Researcher: The target is the CobB/CobQ-like glutamine amidotransferase domain-containing protein from an Actinomycetes bacterium: MIRLLELYPEHLNLNGDRGNLVVLQRRLEWAAIEVQVSSYRPGESLGSEAPDFVLLGHGSPAAWRQIYADLARIAPTLQSWIDGSTQMLAVSSGFAALHGLIRGLPTEVNKVPRISKFEVAEFENGQVVGYKNTDLDLPTLERFGNLIGTVLHGPILAKNTQFTSDLIGLMMNGQTKNLDLSPAISRYAEDACKLAIELSSE
The starting nanobody, numbered straight along its chain, is the first reference: EVQLVESGGGVVQPGGSLRLSCVASRIIDRLDIMAWYRQTPGNQRDWLATIDEDGNTAYADSVKGRFTVSRDNAKNTVYLQMNSLRPEDTALYYCRDVENYYWGQGTLVTVSS

In silico complex, binder last:
């Protein structure tokens, strides 16, 4: 059974980043893998079991005023999880919020003029595409151990089939060799990626 | 345009206490979320404590029970009361305006045995 945890879903869904969780769930279920999806809300207990995956999405400044202290309180637990085997994706303001809370991240984050455009990022196993919408000088997409931070939306996991497959592989400790991921979904994502690369050359 | 100025650092014996202050130059009404960090040479800044505009607090395990963060909004100031200091608390201490991403210049605390 694979356990997926979304942090603060009522606050952190400004650009539909919850779609990353939905994509993971659907791809795992198509591979006949049992999936449990849980949500964490401010003030709750995280429980004793580490999840296989954590999503920290994007929210407004008002949302962050309500939840940042709670995130800071649970950050040592999140750190312990990602030091183990938990995979984590943090998007835009979620990525920014972890600076200063999670080890290994740059400590400097500055405001810059807003960038809002389709973009291609170089990453480990190739290119990753998404919609960059940020006013912070964060890396477009970067791995910090088991944490991936990005300012790409889309949702990024829907637009990037190989990136998502690699993430699933890490969540399952490489036990994905025989997974039957839907070829039709993979092909649609590949076609969207090719189109996005062509459009980003403008 | 916001400047954060930490003060109150110095040399103290193990078991001693210090109170750090962080004064924000912006007097207008919005010190929403403030935090304290510390840094040793060659390492990243470590989060210690956070206080929000309503006075809710959170602490790193390494300092919980020994350090207390507080604020005085009339003075645009955040404090870090540090008790039961240990040699491993020796570091440069920074305050941070979390929402606006400003850092202070740091104040040095040395705990020598």
């Amino acid at each position: 059974m694979i356990r997926l945890l979304e942090l603060y879903p009522e606050h952190l869904n400004l650009n539909g980043d919850r779609g990353n969780l939905v994509v993971l769930q659907r791809r795992l279920e198509w591979a006949a893998i049992e999936v449990q999806v849980s949500s964490y809300r401010p003030g709750e207990s995280l429980g004793s079991e580490a999840p296989d995956f954590v999503l920290l999405g994007h929210g407004s400044p008002a949302a962050w005023r309500q939840i940042y202290a709670d995130l800071a309180r649970i950050a040592p637990t999140l750190q312990s999880w990602i030091d183990g085997s938990t995979q984590m994706l943090a998007v835009s303001s979620g990525f920014a919020a972890l600076h200063g809370l999670i080890r290994g991240l740059p400590t400097e984050v500055n405001k810059v003029p807003r960038i809002s455009k389709f973009e291609v990022a170089e990453f480990e196993n190739g290119q990753v595409v998404g919609y960059k919408n940020t006013d912070l000088d964060l890396p477009t997409l970067e791995r910090f151990g088991n944490l991936i931070g990005t300012v790409l939306h889309g949702p990024i996991l829907a637009k990037n089939t190989q990136f998502t497959s690699d993430l699933i592989g890490l969540m399952m400790n490489g036990q994905t060799k025989n997974l039957d991921l839907s070829p039709a979904i993979s092909r649609y994502a590949e076609d969207a990626c090719k189109l996005a690369i062509e459009l980003s050359s403008e | 345009e916001v400047q954060l100025v930490e003060s109150g650092g110095g040399v103290v014996q193990p078991g001693g206490s210090l109170r750090l202050s962080c004064v924000a130059s912006r007097i207008i009404d919005r010190l929403d979320i403030m935090a304290w960090y510390r840094q040793t040479p060659g390492n990243q800044r470590d989060w210690l404590a956070t206080i929000d505009e309503d006075g809710n607090t959170a602490y790193a395990d390494s300092v919980k029970g020994r350090f207390t963060v507080s604020r005085d909004n009339a003075k645009n100031t955040v404090y870090l009361q540090m008790n039961s200091l240990r040699p491993e608390d020796t570091a440069l201490y920074y305050c941070r305006d979390v929402e606006n991403y400003y850092w202070g210049q740091g104040t040095l605390v040395t705990v020598s045995s």
Structures and binding effects here are all computed, not measured, and may be mistaken.

Researcher: The first mutant carries I33E and Y101F. In the reference, I33 in CDR1 lies against the target's Y68, and Y101 in CDR3 nestles among the target's A96, V109 and L136. What happens?

Modeller: The predicted effect is negative, so the reference stays. Neither new side chain gets a reliable placement, so there are no new contacts to read. One likely problem is E33, which puts a charge where a greasy side chain met the ring of Y68.

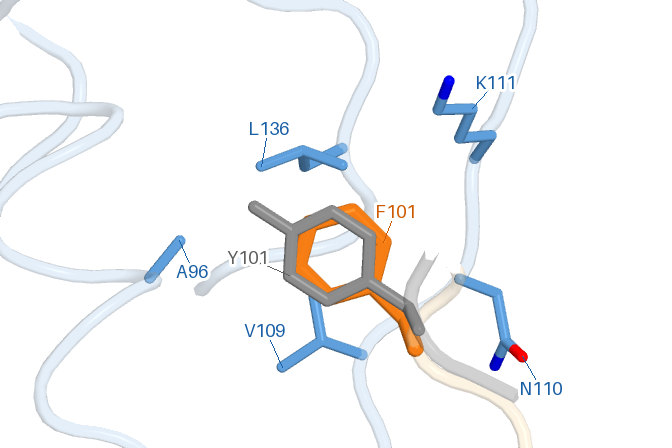
Y101F laid onto the earlier design's pose, with the old side chain gray, the new one orange and target residues including A96, V109 and L136 blue. These views use one predicted model apiece and draw its polar contacts as dashes; the text goes by what most predictions agree on, which may be fewer bonds.

Researcher: Next come V98F and Y101I, both in CDR3. V98 touches the target's Y68, and Y101 has the same three neighbours as before. Does this mutant do better?

Modeller: No, its predicted effect is negative and the reference is unchanged. The model doesn't settle where F98 or I101 goes. Perhaps isoleucine, lacking an aromatic ring, fills the Y101 site poorly, but the two mutations can't be separated.

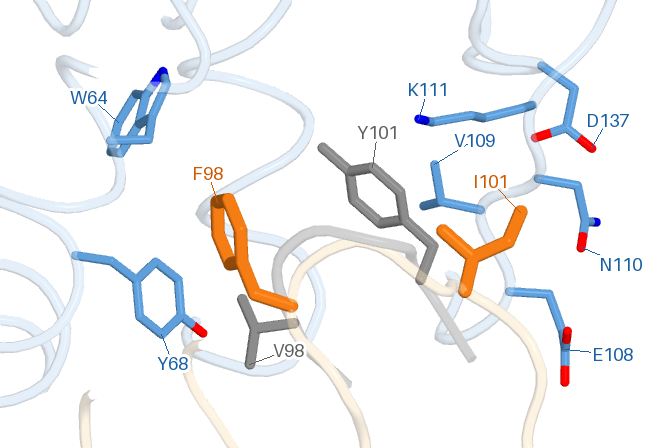
V98F and Y101I laid onto the earlier design's pose, near target residues Y68, V109 and K111.

Researcher: What about I33K with Y101H? I33 still rests on Y68, and Y101 still sits by A96, V109 and L136.

Modeller: Again the reference holds, because the predicted effect is negative. The positions of K33 and H101 are too uncertain to describe. K33 probably suits the spot badly, since it swaps a nonpolar side chain for a charged one.

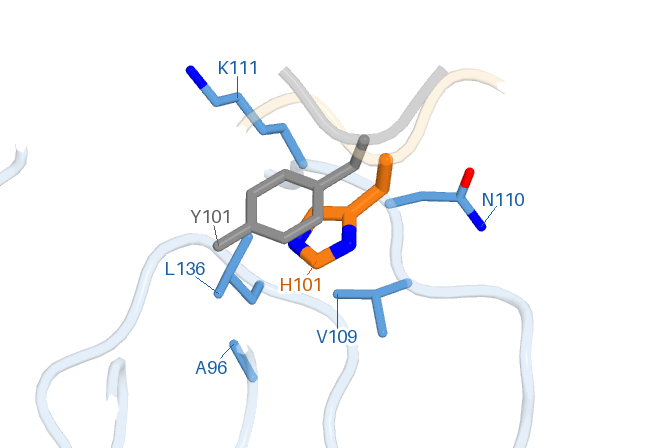
Y101H laid onto the earlier design's pose, with target residues A96, V109 and L136 among those drawn.

Researcher: Now D32E and T50A. D32 in CDR1 forms a salt bridge with the target's R65, and T50 in CDR2 touches Y68. How does the mutant fare?

Modeller: The prediction is a negative effect, and the reference is kept. E32 preserves the charge, yet neither new residue has a dependable pose. A50 is smaller than threonine, which may leave less surface against Y68.

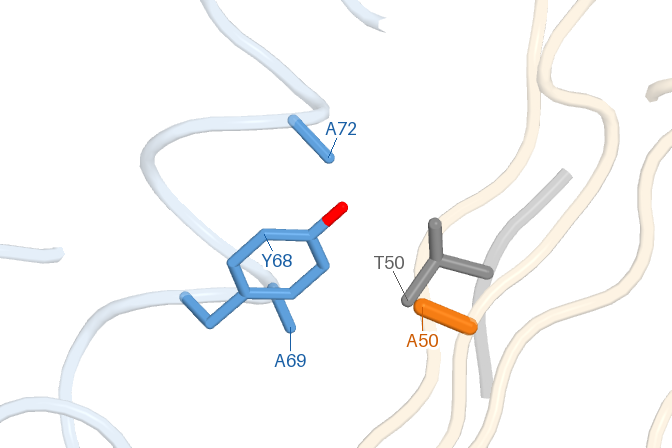
T50A near the target's Y68, A69 and A72.

Researcher: I33V and N100E are next. I33 contacts Y68, while N100 in CDR3 only grazes the target's K111.

Modeller: For this pair the predicted effect is negative, so nothing is carried forward. The model can't place V33 or E100 with confidence. A negative charge near K111 sounds attractive, but no salt bridge can be claimed. Valine's smaller side chain may cover less of Y68.

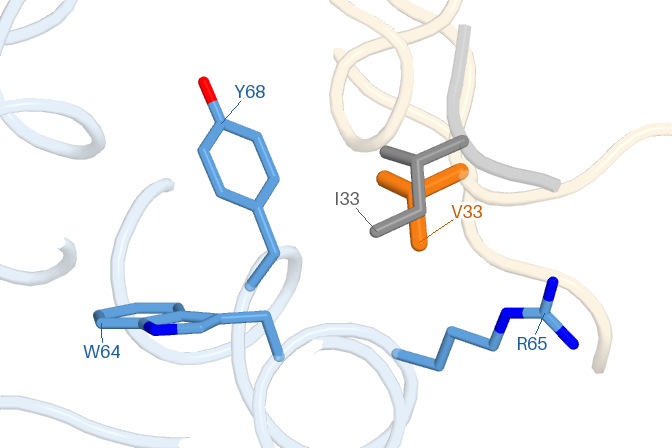
I33V near the target's W64, R65 and Y68.

Researcher: Consider D32Y plus V98D. The reference has D32 in its salt bridge with R65 and V98 against Y68.

Modeller: Here the predicted effect is positive, and the mutant becomes the reference. Y32 now lies against R65, and D98 both hydrogen-bonds to Y68 and touches it. Y37, a framework residue, loses its side-chain hydrogen bond to the backbone of G100. A plausible reason for the gain is that the tyrosine ring covers R65's long side chain while the binder's E99 still supplies a negative charge. The pair doesn't show which mutation helps.

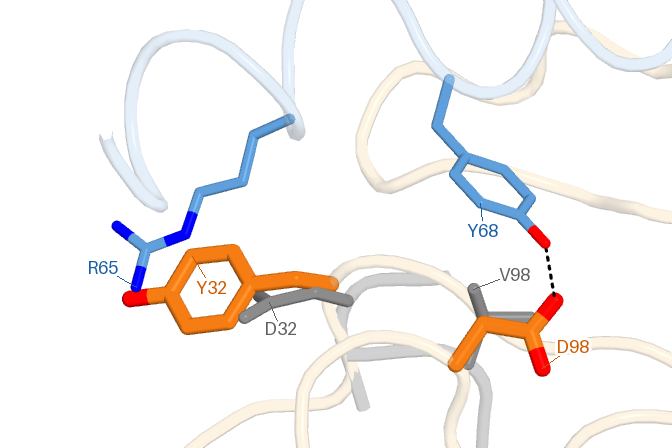
D32Y and V98D near the target's R65 and Y68.

Researcher: On that reference, what do I33D and Y101L do? I33 now touches both R65 and Y68, and Y101 keeps A96, V109 and L136.

Modeller: The predicted effect is strongly negative, so the reference stands. Neither D33 nor L101 settles into a trusted position. D33 could in principle attract R65, but it gives up the nonpolar surface that isoleucine offers Y68, which may cost more.

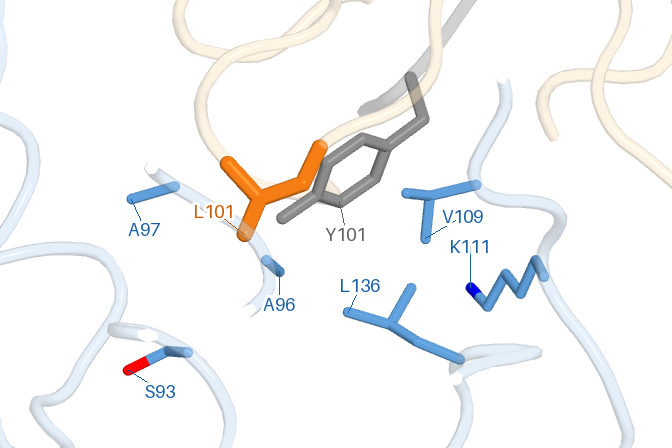
Y101L near target residues including A96, V109, K111 and L136.

Researcher: Then Y32F with Y101N. Y32 covers R65, and Y101 sits among A96, V109 and L136.

Modeller: This mutant is rejected, with a strongly negative predicted effect. The new contacts can't be read for either residue. N101 is a likely weak point, as a small polar side chain replaces a large ring beside mostly nonpolar neighbours.

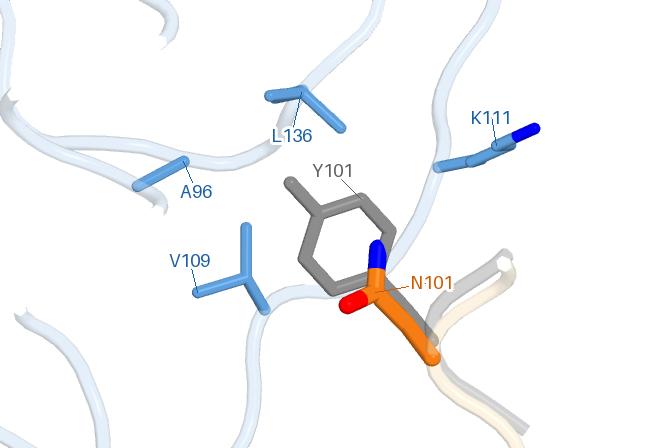
Y101N near the target's A96, V109, K111 and L136.

Researcher: Y32H and D98G change two neighbours of the same target helix. Y32 lies on R65, and D98 hydrogen-bonds to Y68 and touches it.

Modeller: A strongly negative effect is predicted, and the reference remains. The model is unsure of both H32 and G98. Glycine has no side chain with which to replace D98's contacts to Y68, which probably contributes.

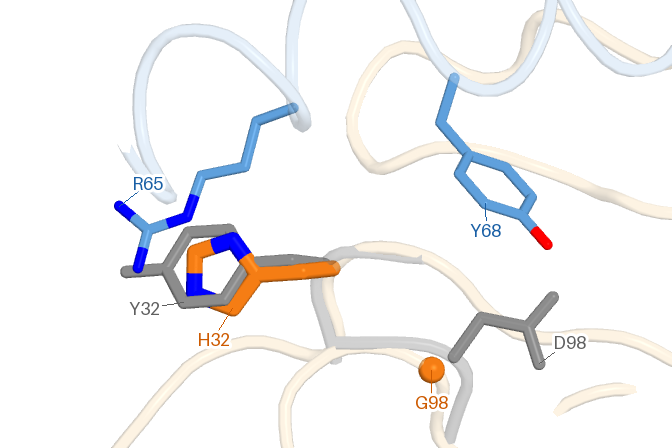
Y32H and D98G laid onto the earlier design's pose, near the target's R65 and Y68.

Researcher: What if I33 becomes larger? This mutant has I33F and Y101H, where I33 touches R65 and Y68 and Y101 touches A96, V109 and L136.

Modeller: The predicted effect is again strongly negative, leaving the reference as it was. F33 and H101 both lack a firm placement. The extra bulk of phenylalanine may not fit at position 33, though H101 could equally be responsible.

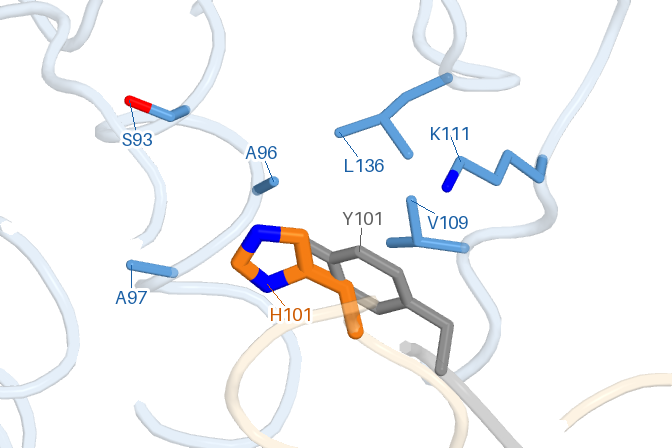
Y101H near target residues including A96, V109, K111 and L136.

Researcher: D29Y is a single mutation. D29 is in CDR1 and has no lasting contact with the target. Does tyrosine change anything?

Modeller: It does: the predicted effect is strongly negative, and the reference is retained. Y29 has no reliable pose either. The contacts don't explain this result, since D29 made none to lose.

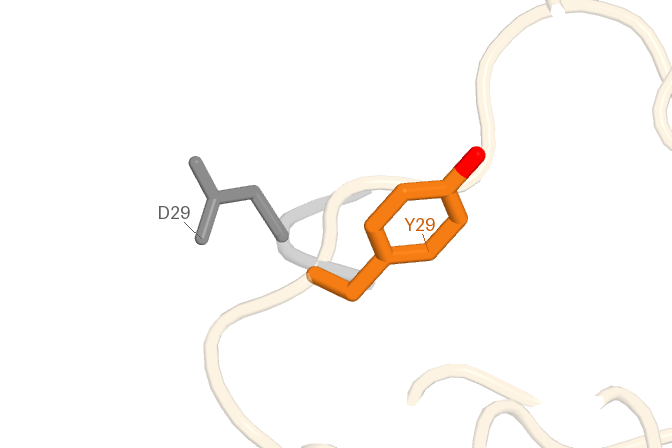
D29Y, with no target residue close enough to be drawn.

Researcher: Another single mutation is E99I in CDR3. E99 forms a salt bridge with the target's R65.

Modeller: The predicted effect is strongly negative, and E99 stays in the reference. I99 can't be placed with confidence. Isoleucine has no charge to pair with R65, so the loss of that salt bridge is the likely reason, and no second mutation clouds the result.

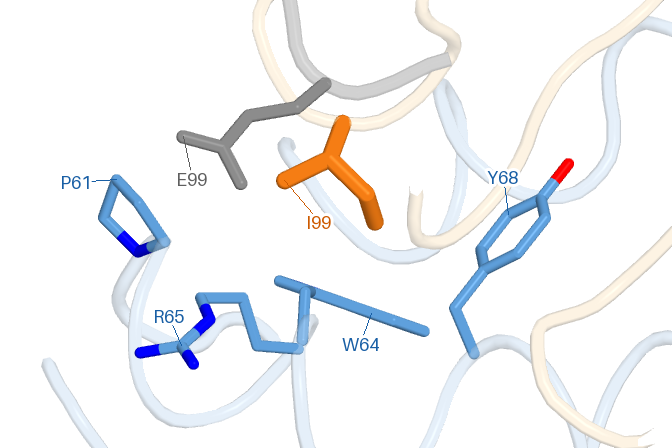
E99I near the target's P61, W64, R65 and Y68.

Researcher: M34V and T50I come together. M34, in CDR1, has no steady contact with the target, while T50 touches Y68 and A69.

Modeller: The predicted effect is strongly positive, so this mutant is the new reference. V34 still makes no steady contact, and I50 rests on Y68. Elsewhere, contacts are traded: R45 gains a hydrogen bond from its backbone to T107, while R96 loses its side-chain hydrogen bond to the backbone of H99 and Y101 leaves A96. I50's larger nonpolar side chain may suit this surface better than threonine, but M34V could also contribute.

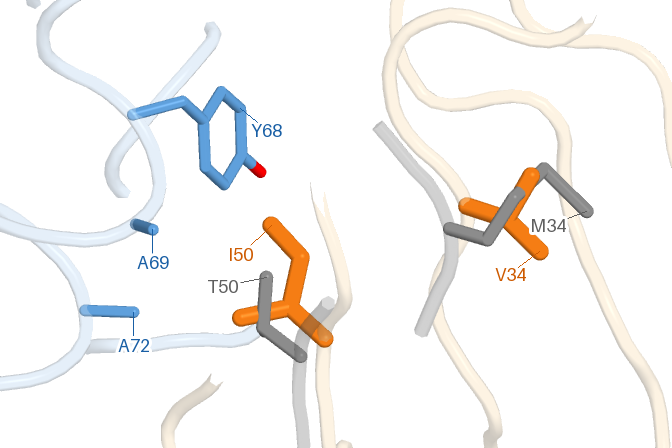
M34V and T50I near the target's Y68, A69 and A72.

Researcher: With that reference, what does D98V do alone? D98 hydrogen-bonds to Y68 and also lies against it.

Modeller: The predicted effect is positive, and V98 is carried forward. It keeps the contact with Y68 but not the hydrogen bond. Y37 regains its side-chain hydrogen bond to the backbone of G100, and I50 also reaches A69, while R45 loses its bond to T107. Valine probably suits the ring of Y68 without the cost of burying a charge.

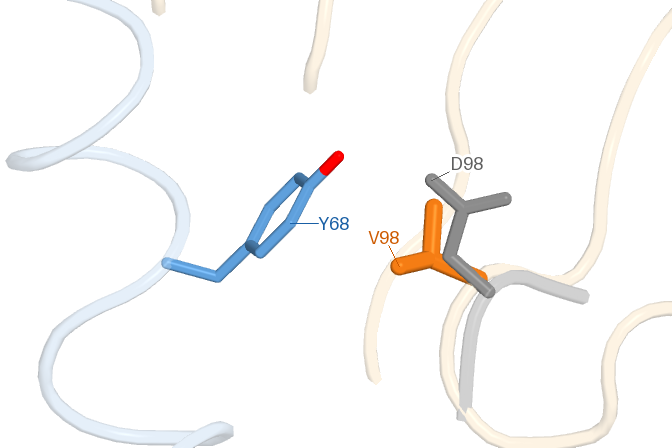
D98V near the target's Y68.

Researcher: Now two larger side chains, Y32W and A58Y. Y32 covers R65, and A58 in CDR2 touches A72 and R73.

Modeller: The predicted effect is strongly negative, and the reference is kept. W32 still covers R65, so that contact doesn't account for the drop. Y58 touches A69 instead of A72 and R73, and I50 loses A72. Y58's bulk may be crowding this stretch of the helix.

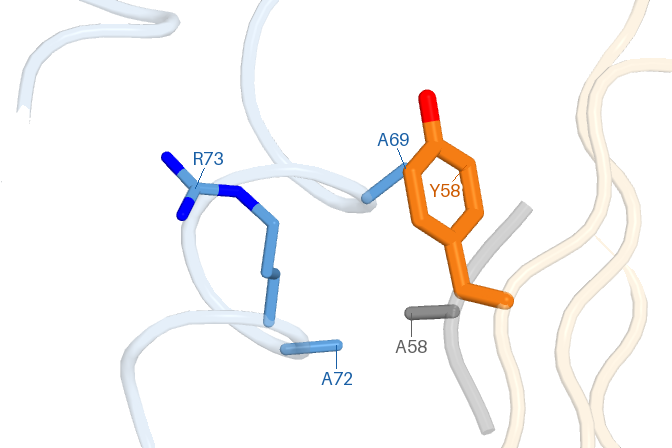
A58Y near the target's A69, A72 and R73.

Researcher: Y32Q and D52W are next. Y32 lies on R65, and D52 in CDR2 comes only marginally close to R65 and A69.

Modeller: This too has a strongly negative predicted effect, so neither mutation is kept. Both new side chains are poorly defined in the model. Tryptophan is much larger than aspartate and may not fit between the binder and the helix, but Q32 could matter as well.

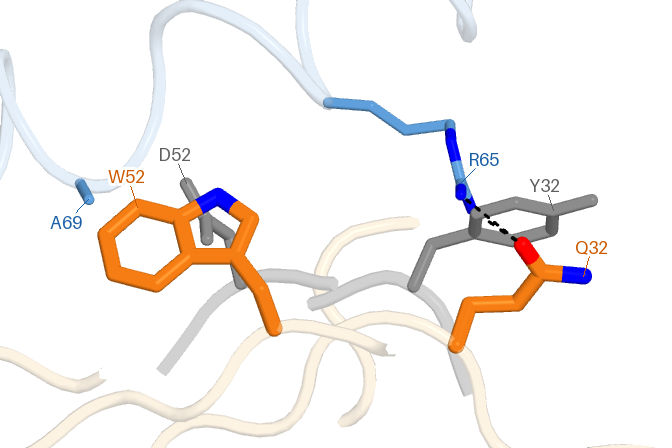
Y32Q and D52W near the target's R65 and A69.

Researcher: And Y32M with Y101V? Y32 still covers R65, while Y101 now touches V109, K111 and L136.

Modeller: The predicted effect is negative, and the reference doesn't change. M32 still covers R65, but V101 touches only V109. Q44 gains a side-chain hydrogen bond to the backbone of G104 and a contact with T107, which evidently doesn't compensate. Valine is probably too small to span the site that tyrosine fills.

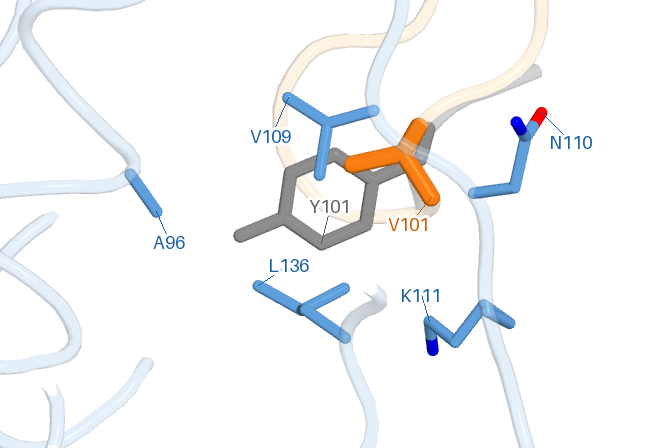
Y101V near target residues including V109, K111 and L136.

Researcher: Which design is best overall, and how does it differ from the start?

Modeller: It is the reference set by D98V. It differs from the start by D32Y, M34V and T50I, with V98 back to its original identity. Against the start, its predicted effect is strongly positive. The sequence is EVQLVESGGGVVQPGGSLRLSCVASRIIDRLYIVAWYRQTPGNQRDWLAIIDEDGNTAYADSVKGRFTVSRDNAKNTVYLQMNSLRPEDTALYYCRDVENYYWGQGTLVTVSS

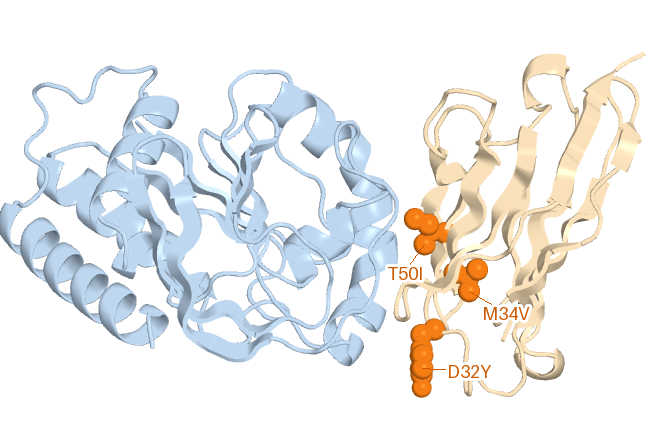
The whole final complex, with the target pale blue, the binder pale orange and the side chains that differ from the start shown as orange spheres.

Researcher: So what does this target want from a binder?

Modeller: The predictions favor a mostly nonpolar surface against the helix that carries R65, Y68, A69 and A72, with a negative charge kept for R65. E99 supplies that charge, and its loss is the clearest warning because E99I was tested alone. At 98, valine beats aspartate in a direct comparison; phenylalanine and glycine appear only in losing pairs.

At 50, isoleucine looks better than threonine, though M34V came with it. At 33, isoleucine is the safest choice: charged, smaller and larger replacements all do worse, always beside another mutation. At 32, tyrosine over R65 is favored, but its gain came with V98D, and every replacement tried since then was also paired.

Y101 should stay a tyrosine near V109, K111 and L136. Phenylalanine, histidine, asparagine and three aliphatic side chains all sit in losing mutants, though never alone. Bulk at 52 or 58 is best avoided, with the same caution about pairs. D29 is best left alone too, even though its contacts don't say why.